Reading an antibody interface with a phage protein

The target is a phage protein, or possibly one domain of it: MIITGMKHFESVCQKKLVEWYNKNRSETPIDLGDVFIVWSCKTLQNYKCLVSTAVSGDGIYAEYTFNGDKQELYEDVYKKLTNTCHKDE

The starting binder is an antibody Fv: VH: QVQLVQSGAEVKKPGASVKVSCKASGYDFEKWSIHWVRQAPGQGLEWMGRIYTYDGETKYAPRLQDRVTMTRDTSTSTVYMELSSLRSEDTAVYYCARLILYNEGLPDYWGQGTTVTVSS VL: DVVMTQSPLSLPVTLGQPASISCKSSQSLLDDNGVNALNWFQQRPGQSPRRLIYEASNRDSGVPDRFSGSGSGTDFTLKISRVEAEDVGVYYCMQYIKAPLTFGQGTRLEIK

Modelled complex:
Amino acid sequence: MIITGMKHFESVCQKKLVEWYNKNRSETPIDLGDVFIVWSCKTLQNYKCLVSTAVSGDGIYAEYTFNGDKQELYEDVYKKLTNTCHKDE
Amino acid sequence: QVQLVQSGAEVKKPGASVKVSCKASGYDFEKWSIHWVRQAPGQGLEWMGRIYTYDGETKYAPRLQDRVTMTRDTSTSTVYMELSSLRSEDTAVYYCARLILYNEGLPDYWGQGTTVTVSS
Amino acid sequence: DVVMTQSPLSLPVTLGQPASISCKSSQSLLDDNGVNALNWFQQRPGQSPRRLIYEASNRDSGVPDRFSGSGSGTDFTLKISRVEAEDVGVYYCMQYIKAPLTFGQGTRLEIK
């Protein structure tokens, strides 16, 4: 896999999450416009980002890591298990 | 402004094919799929399928999947729907639409419709 | 396929009176997040369809507040609190929980 910069990396990751979501999560497809970059960074030859969806309450997001030395992309998909508000009591 | 502009009306004989175009403007074409929906005279709406505009991947209604082909040209921001082996039952108005299913803040947009008439 | 059944199919209404349209699905439209995958569309005579209601109950921008959607699971209702002349047309529900996307048969609203 060839990555030519941060914008290209982010685009690849958004497409990968759309593909994953439509294969694994929903029979009715989401669109590329339904996914967005939460954050991204580059360190030396490596890229990392977190991608989420606009689908209400789905709790899905994915972390992508590109190893520049091996030219390999890794996809870790997460699902929110709980959401708890802790008050001071 | 978002617009979907479709090609003009067509008259075809049974057994022929028709190819309808839908040119998108006013938004990032690769971000949103285009759906095709048809409506026979005096009848309801039938979903035909959709195409992802960024890679061309398609999903078709099972009733039509052996006769329908959807393609796109990203350089012109245009999608195409081709229906083959036409029958009189395929006489309808054909709509392209940017349907927004999961992003509540964005409106849908529909083309003006293309009348296809199949007659002997 | 998910079958969407509307009633009535024809709805003559006196101006200023309420109208109610039922839509029933052959299976639940609730997704895993508790969201109903159902939209309502209006098609005025000679025009393309227009979305009125998304996720069963939320009005689109520019849709008058006399339109409201309700229901959950398999039973849904579109209500118009006071019908106006511009409301003439055909109303469709559409599910998107499963492909293929399917519409109800349509309800034709006419002024008596």
């Amino acid at each position: 896999m060839i990555i030519t910069g941060m914008k290209h990396f982010e685009s690849v990751c958004q497409k990968k999450l759309v593909e994953w979501y439509n294969k694994n999560r929903s029979e009715t497809p989401i669109d590329l416009g339904d996914v967005f970059i939460v954050w991204s960074c580059k360190t030396l030859q490596n890229y990392k980002c977190l991608v989420s969806t606009a689908v209400s309450g789905d709790g899905i997001y994915a972390e992508y890591t590109f190893n520049g030395d091996k030219q390999e992309l890794y996809e870790d998909v997460y699902k929110k298990l709980t959401n708890t508000c802790h008050k001071d009591e | 402004q978002v617009q979907l502009v479709q090609s003009g009306a067509e008259v075809k004989k049974p057994g022929a094919s028709v190819k309808v175009s839908c040119k998108a403007s006013g938004y990032d074409f690769e971000k949103w799929s285009i759906h095709w929906v048809r409506q026979a005279p005096g009848q309801g709406l039938e979903w035909m399928g959709r195409i992802y505009t960024y890679d061309g991947e398609t999903k078709y209604a099972p009733r039509l999947q052996d006769r329908v082909t959807m393609t796109r040209d990203t350089s012109t921001s245009t999608v195409y729907m081709e229906l083959s082996s036409l029958r009189s039952e395929d006489t309808a108005v054909y709509y392209c639409a940017r349907l927004i299913l999961y992003n509540e803040g964005l409106p849908d947009y529909w083309g003006q419709g293309t009348t296809v008439t199949v007659s002997s | 396929d998910v079958v969407m059944t509307q009633s009535p199919l024809s709805l003559p209404v006196t101006l200023g009176q309420p109208a109610s349209i039922s839509c029933k699905s052959s299976q639940s439209l609730l997704d895993d997040n508790g969201v109903n995958a159902l939209n309502w569309f209006q098609q005025r005579p000679g025009q393309s369809p227009r979305r009125l209601i998304y996720e069963a109950s939320n009005r689109d921008s520019g849709v008058p507040d006399r339109f409201s959607g309700s229901g959950s699971g398999t039973d849904f209702t579109l209500k118009i609190s006071r019908v106006e002349a511009e409301d003439v047309g055909v109303y469709y529900c559409m599910q998107y929980i499963k492909a293929p996307l399917t519409f109800g048969q349509g309800t034709r609203l006419e002024i008596k």

The site centers on the target loop from Ser26 to Asp31, the helical residues Leu32 to Asp34, and a second loop from Ala54 to Asp58. Binder residues carry H: (heavy chain) or L: (light chain), target residues have no prefix, and numbering is sequential along each chain. All structures and outcomes come from comparing computer predictions, not from measurements.

1. What do H:Tyr54Glu in CDR-H2 and H:Asn103His in CDR-H3 do to the starting design? Result: predicted binding is about the same, and neither is kept. H:Glu54 trades the ring's packing on Val18 and Leu32 for a salt bridge with Lys15, plausibly an even exchange. H:His103 rests against Ala54, which the asparagine only grazes.

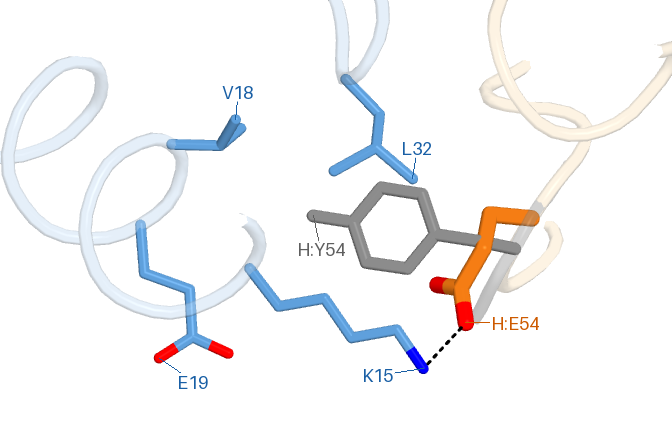
H:Tyr54Glu beside Lys15, Val18 and Leu32, with the old side chain gray, the new one orange and target residues blue. Here and below, any dashes link polar atoms that lie close in one sampled model; the text goes by what most predictions agree on, which may be fewer bonds.

2. How does CDR-H3 respond to H:Leu101His with H:Tyr102Phe? Result: the pair is computed to be neutral, so the start stands. Without the hydroxyl, H:Phe102 cannot hydrogen-bond to the Thr28 backbone, but it still lies against Ile30, Asp34 and Val55 and adds packing on Thr28. H:101 stays peripheral.

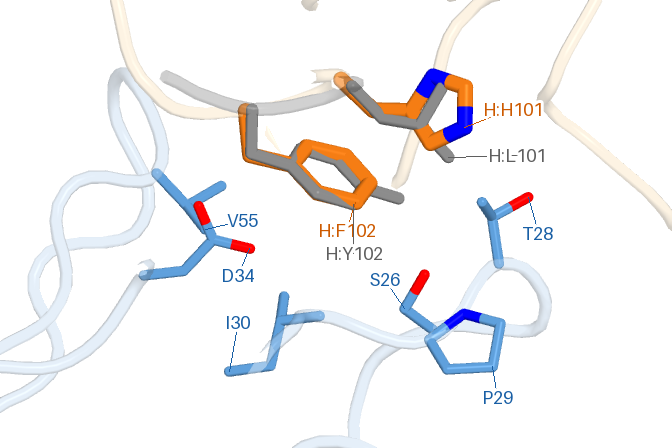
H:Tyr102Phe and H:Leu101His with Thr28, Ile30, Asp34 and Val55.

3. What about L:Asn33Tyr in CDR-L1 with L:Ile97His in CDR-L3? Result: predicted binding hardly moves, and both are set aside. Hydrogen bonds from L:33 to the Ser56 backbone and from the L:97 backbone to Thr28 disappear. The tyrosine reaches Lys80, which may compensate.

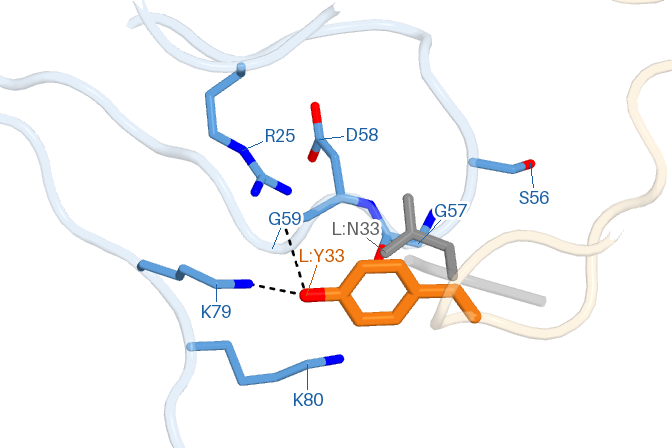
L:Asn33Tyr near Ser56, Gly57, Asp58 and Lys80.

4. What follows from H:Tyr102His with H:Asn103Arg? Result: predicted binding is stronger, making this the best design so far. H:His102 keeps the hydrogen bond to the Thr28 backbone, adds one to its side chain, and pairs backbone to backbone with Ser56, linking both target loops. H:Arg103 forms a salt bridge with Asp34, and L:Asn33 gains a bond to Arg25. This variant alone cannot divide the credit.

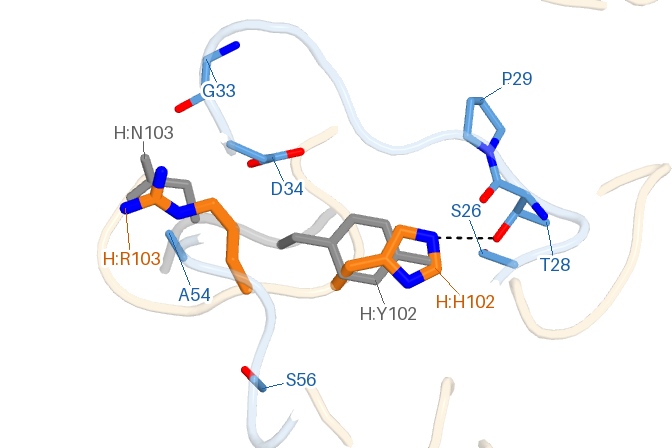
H:Tyr102His and H:Asn103Arg with Thr28, Asp34, Ala54 and Ser56.

5. Does L:Ile97Val matter on this new background? Result: predicted binding is essentially unchanged, and isoleucine stays. Either residue only skims Glu27 and Thr28, so there seems little for the smaller side chain to lose.

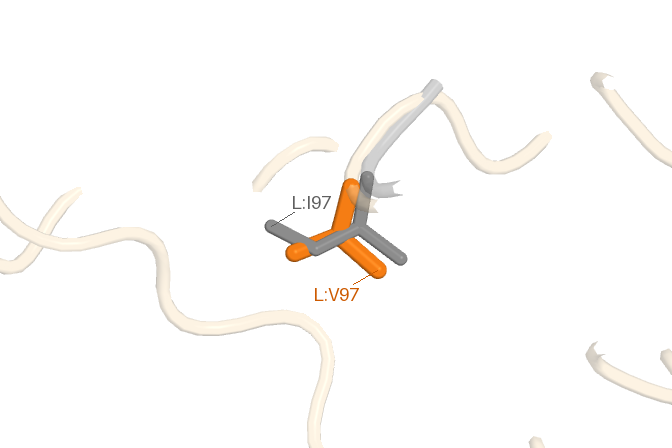
L:Ile97Val, with no target residue near enough to draw.

6. How do H:Lys31Tyr in CDR-H1 and H:Leu99Thr in CDR-H3 fare? Result: they are computed to be unfavorable and are dropped. H:Tyr31 preserves the backbone bonds to Leu32 and Gly33, while H:Thr99 loses a faint contact with Asp31. The cost may be indirect, since H:His102 loses its hydrogen bonds to Thr28.

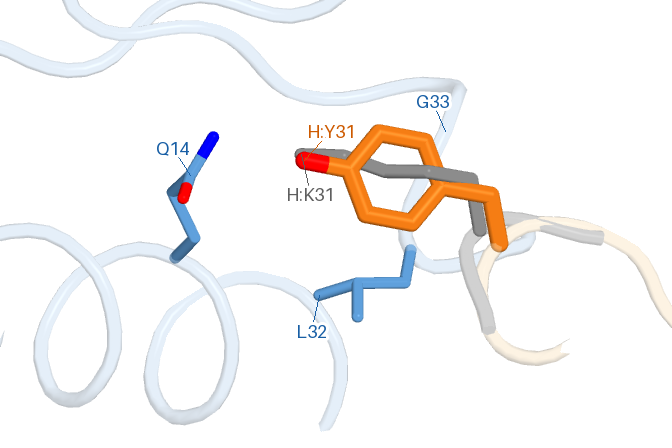
H:Lys31Tyr beside Gln14, Leu32 and Gly33.

7. What happens with H:Leu101Ile and L:Asn33His? Result: this variant is expected to be a weaker binder and is not kept. L:Asn33 bonds to Arg25 and the Ser56 backbone, whereas histidine bonds to Tyr21. H:101 remains marginal, but H:His102 loses its bonds to Ser56 and the Thr28 side chain, and the Asp34 salt bridge breaks.

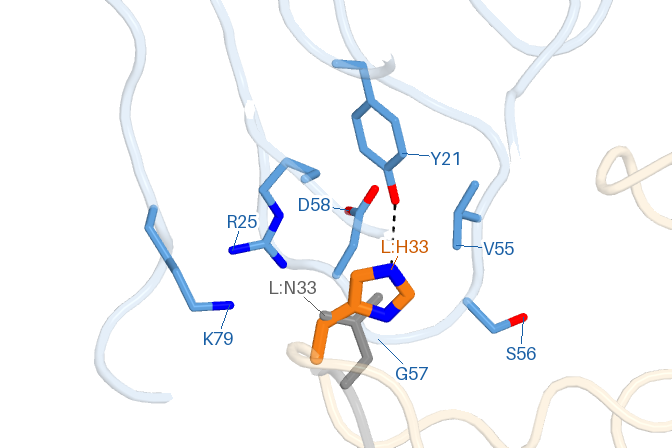
L:Asn33His among Tyr21, Arg25, Ser56 and Asp58.

8. What if H:His102Tyr alone restores the starting residue? Result: predicted binding is weaker, so histidine stays. Tyrosine bonds to Ser26 and the Thr28 backbone but lacks the bonds to Ser56 and the Thr28 side chain, and H:Arg103 loses its salt bridge. The smaller ring appears to fit better between the loops, at least beside arginine.

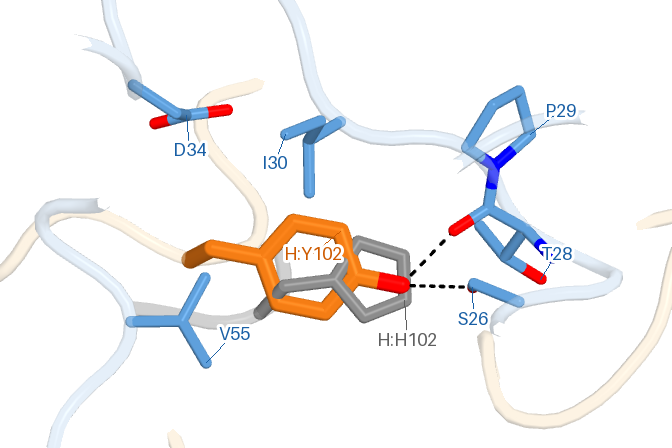
H:His102Tyr with Ser26, Thr28, Ile30 and Val55.

9. Where do H:Leu101Ser and H:Arg103Pro lead? Result: the pair is computed to be unfavorable and is discarded. Neither new residue holds a lasting contact, so the arginine's interactions with Asp34 and Ala54 vanish. H:His102 also loses its bonds to Thr28, perhaps because proline constrains the neighboring backbone.

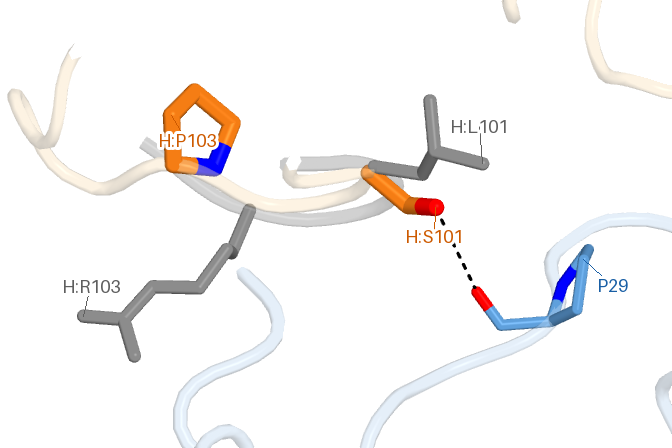
H:Arg103Pro and H:Leu101Ser near Pro29, with the old binder overlaid on the new pose.

10. What is the effect of H:Glu104Ser in CDR-H3 with L:Asn33Gln? Result: predicted binding is weaker, and neither carries forward. The longer amide bonds to the Asp58 backbone instead of Arg25 and Ser56. H:104 makes little contact either way, but the hydrogen bonds from H:His102 to both loops are gone.

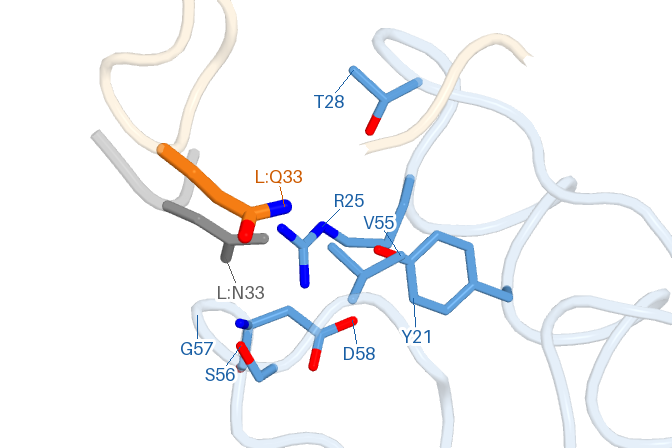
L:Asn33Gln near Arg25, Ser56 and Asp58.

11. How does H:Lys31Tyr behave alongside L:Val35Lys in CDR-L1? Result: a weaker binder is expected, so both are left behind. H:Tyr31 keeps the backbone bond to Gly33 but not to Leu32, while L:Lys35 leans on Ser56 as valine does. The Asp34 salt bridge and the bond from H:His102 to the Thr28 side chain are also lost. Either mutation could be responsible.

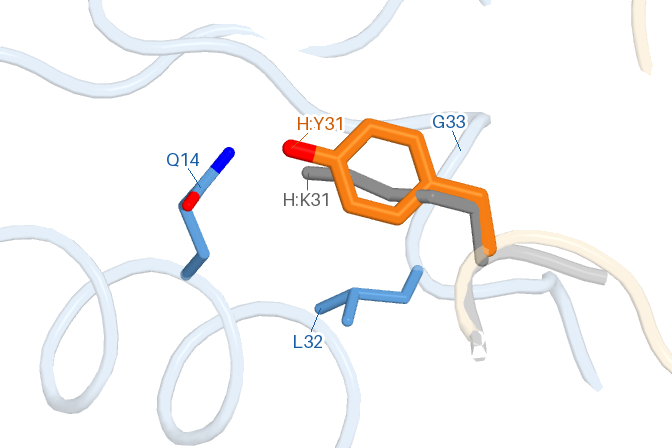
H:Lys31Tyr with Gln14, Leu32 and Gly33.

12. What comes of H:Tyr52Ala in CDR-H2 with H:Arg103Asn? Result: predicted binding is stronger, and this becomes the best design so far. Alanine gives up hydrogen bonds to Asn22 and the Ile30 backbone, along with packing on Pro29 and Asp31. H:Asn103 replaces the Asp34 salt bridge with a hydrogen bond, and H:His102 gains one to the Pro29 backbone. Removing the ring may let the target loop settle differently, but the contacts do not fully explain the gain.

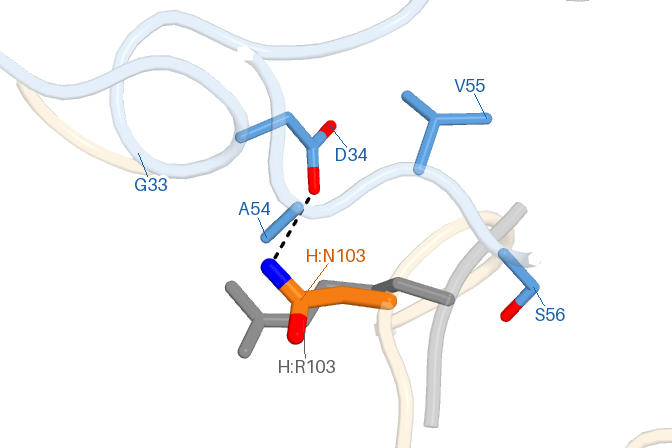
H:Arg103Asn beside Gly33, Asp34 and Ala54.

13. Do H:His102Asn and L:Ala99Gln in CDR-L3 shift the balance? Result: predicted binding stays level, and neither is adopted. H:Asn102 retains Val55 and Ser56 but lets go of Thr28, Pro29 and Ile30. L:Gln99 bonds to the Glu27 backbone and covers Pro29, while H:Arg50 gains a salt bridge with Asp31. These gains and losses may cancel.

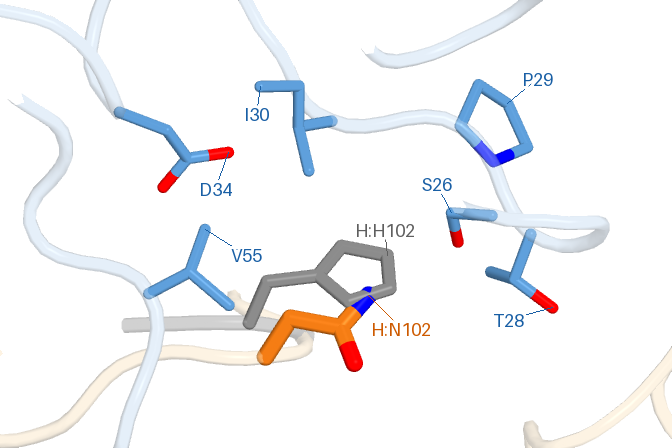
H:His102Asn with Thr28, Pro29, Ile30 and Val55.

14. What do L:Val35Thr and L:Glu55Tyr in CDR-L2 bring? Result: they are computed to be neutral and are not retained. L:Tyr55 swaps a hydrogen bond with Ser56 for packing, while L:Thr35 makes less contact there than valine. H:His102 and L:Asn33 lose their Ser56 bonds too, so the contacts leave the even outcome unexplained.

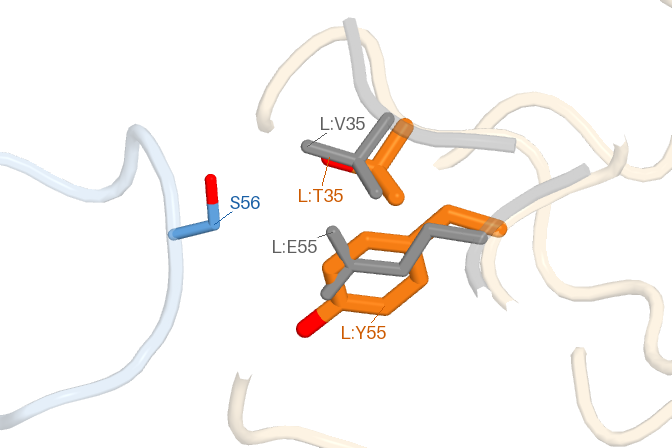
L:Glu55Tyr and L:Val35Thr around Ser56.

15. How does L:Ala99Leu do by itself? Result: it is computed to be favorable and joins the best design so far. Alanine scarcely reaches Thr28, whereas leucine sits against Thr28 and Pro29. Covering their nonpolar surfaces probably outweighs the lost bond from H:His102 to the Thr28 side chain.

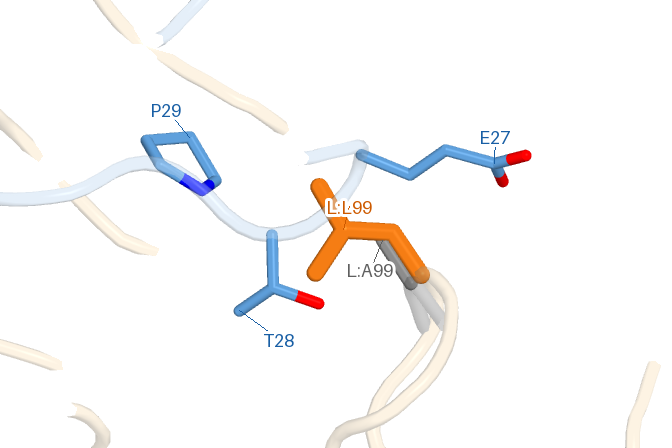
L:Ala99Leu beside Glu27, Thr28 and Pro29.

16. And the neighboring mutation, L:Lys98Asn? Result: predicted binding is much the same, so lysine remains. It rests against Glu27 without a salt bridge, and asparagine only brushes Glu27 and Thr28, suggesting that this packing contributes little.

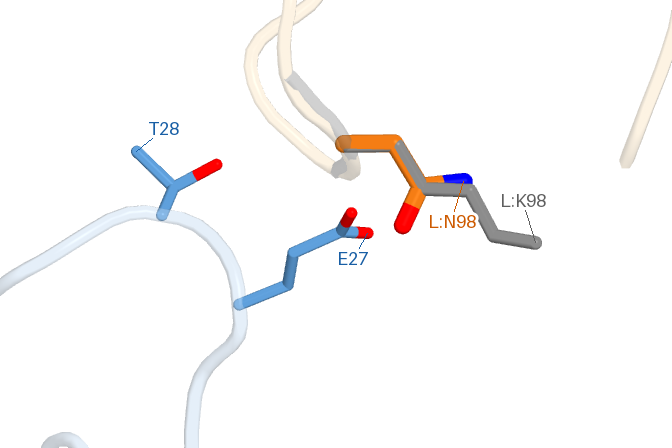
L:Lys98Asn near Glu27 and Thr28.

17. What does H:Tyr54Asp do? Result: a comparable binder is expected, and tyrosine stays. The ring lies against Lys15 and Leu32. Aspartate keeps the Leu32 contact and forms a salt bridge with Lys15, as does H:Asp55. As in variant 1, charge pairing seems to substitute for packing without surpassing it.

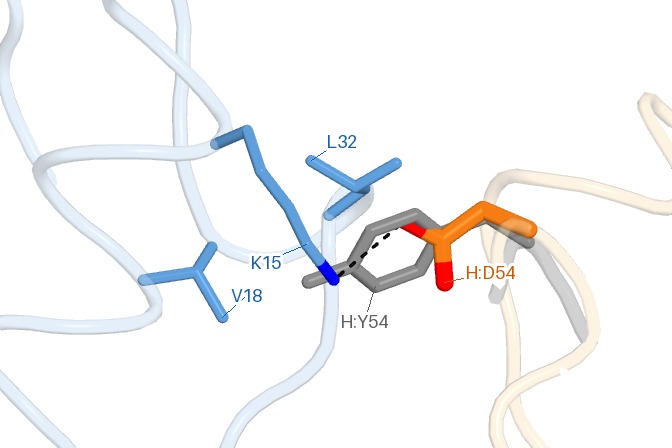
H:Tyr54Asp with Lys15, Val18 and Leu32.

The best design overall is variant 15, which differs from the start by H:Tyr52Ala, H:Tyr102His and L:Ala99Leu. Its predicted binding is far stronger than the start's, and its interface is modelled with confidence.

Its sequence is: VH: QVQLVQSGAEVKKPGASVKVSCKASGYDFEKWSIHWVRQAPGQGLEWMGRIATYDGETKYAPRLQDRVTMTRDTSTSTVYMELSSLRSEDTAVYYCARLILHNEGLPDYWGQGTTVTVSS VL: DVVMTQSPLSLPVTLGQPASISCKSSQSLLDDNGVNALNWFQQRPGQSPRRLIYEASNRDSGVPDRFSGSGSGTDFTLKISRVEAEDVGVYYCMQYIKLPLTFGQGTRLEIK

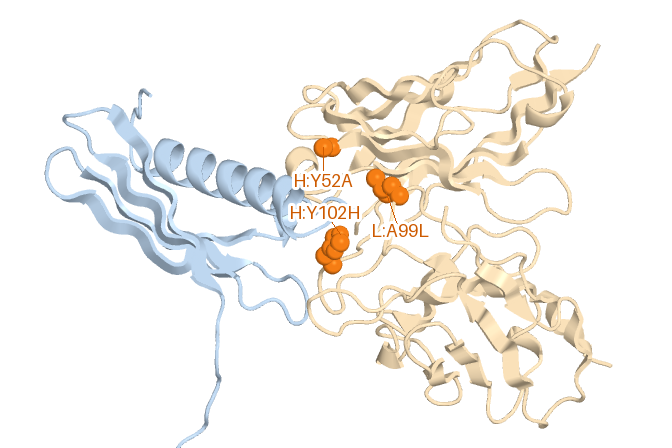
The whole final complex, with the target pale blue, the binder pale orange and side chains that differ from the start as orange spheres.

What does this target want from a binder? The predictions favor a compact polar ring at H:102, where histidine bonds to the backbones of both target loops while touching Ile30 and Val55. They also favor leucine at L:99, covering Thr28 and Pro29. Alanine at H:52 with asparagine at H:103 is favored as a pair, so a salt bridge to Asp34 appears optional.

Around this core, the H:Lys31 backbone holds Leu32 and Gly33, H:Trp32, H:Ser33 and H:Arg50 surround Asp31, and the short amide of L:Asn33 links Arg25 to Ser56. H:54 accepts tyrosine or an acid, and L:97 and L:98 tolerate the substitutions tried.

The predictions disfavor returning H:102 to tyrosine beside H:Arg103. They also count against tyrosine at H:31, proline at H:103, and histidine or glutamine at L:33, although each comes with a second mutation that may bear the blame. Every variant with weaker predicted binding loses some hydrogen bonding at H:102, often through mutations elsewhere. Such losses are sometimes tolerated, but that position is worth checking after any change.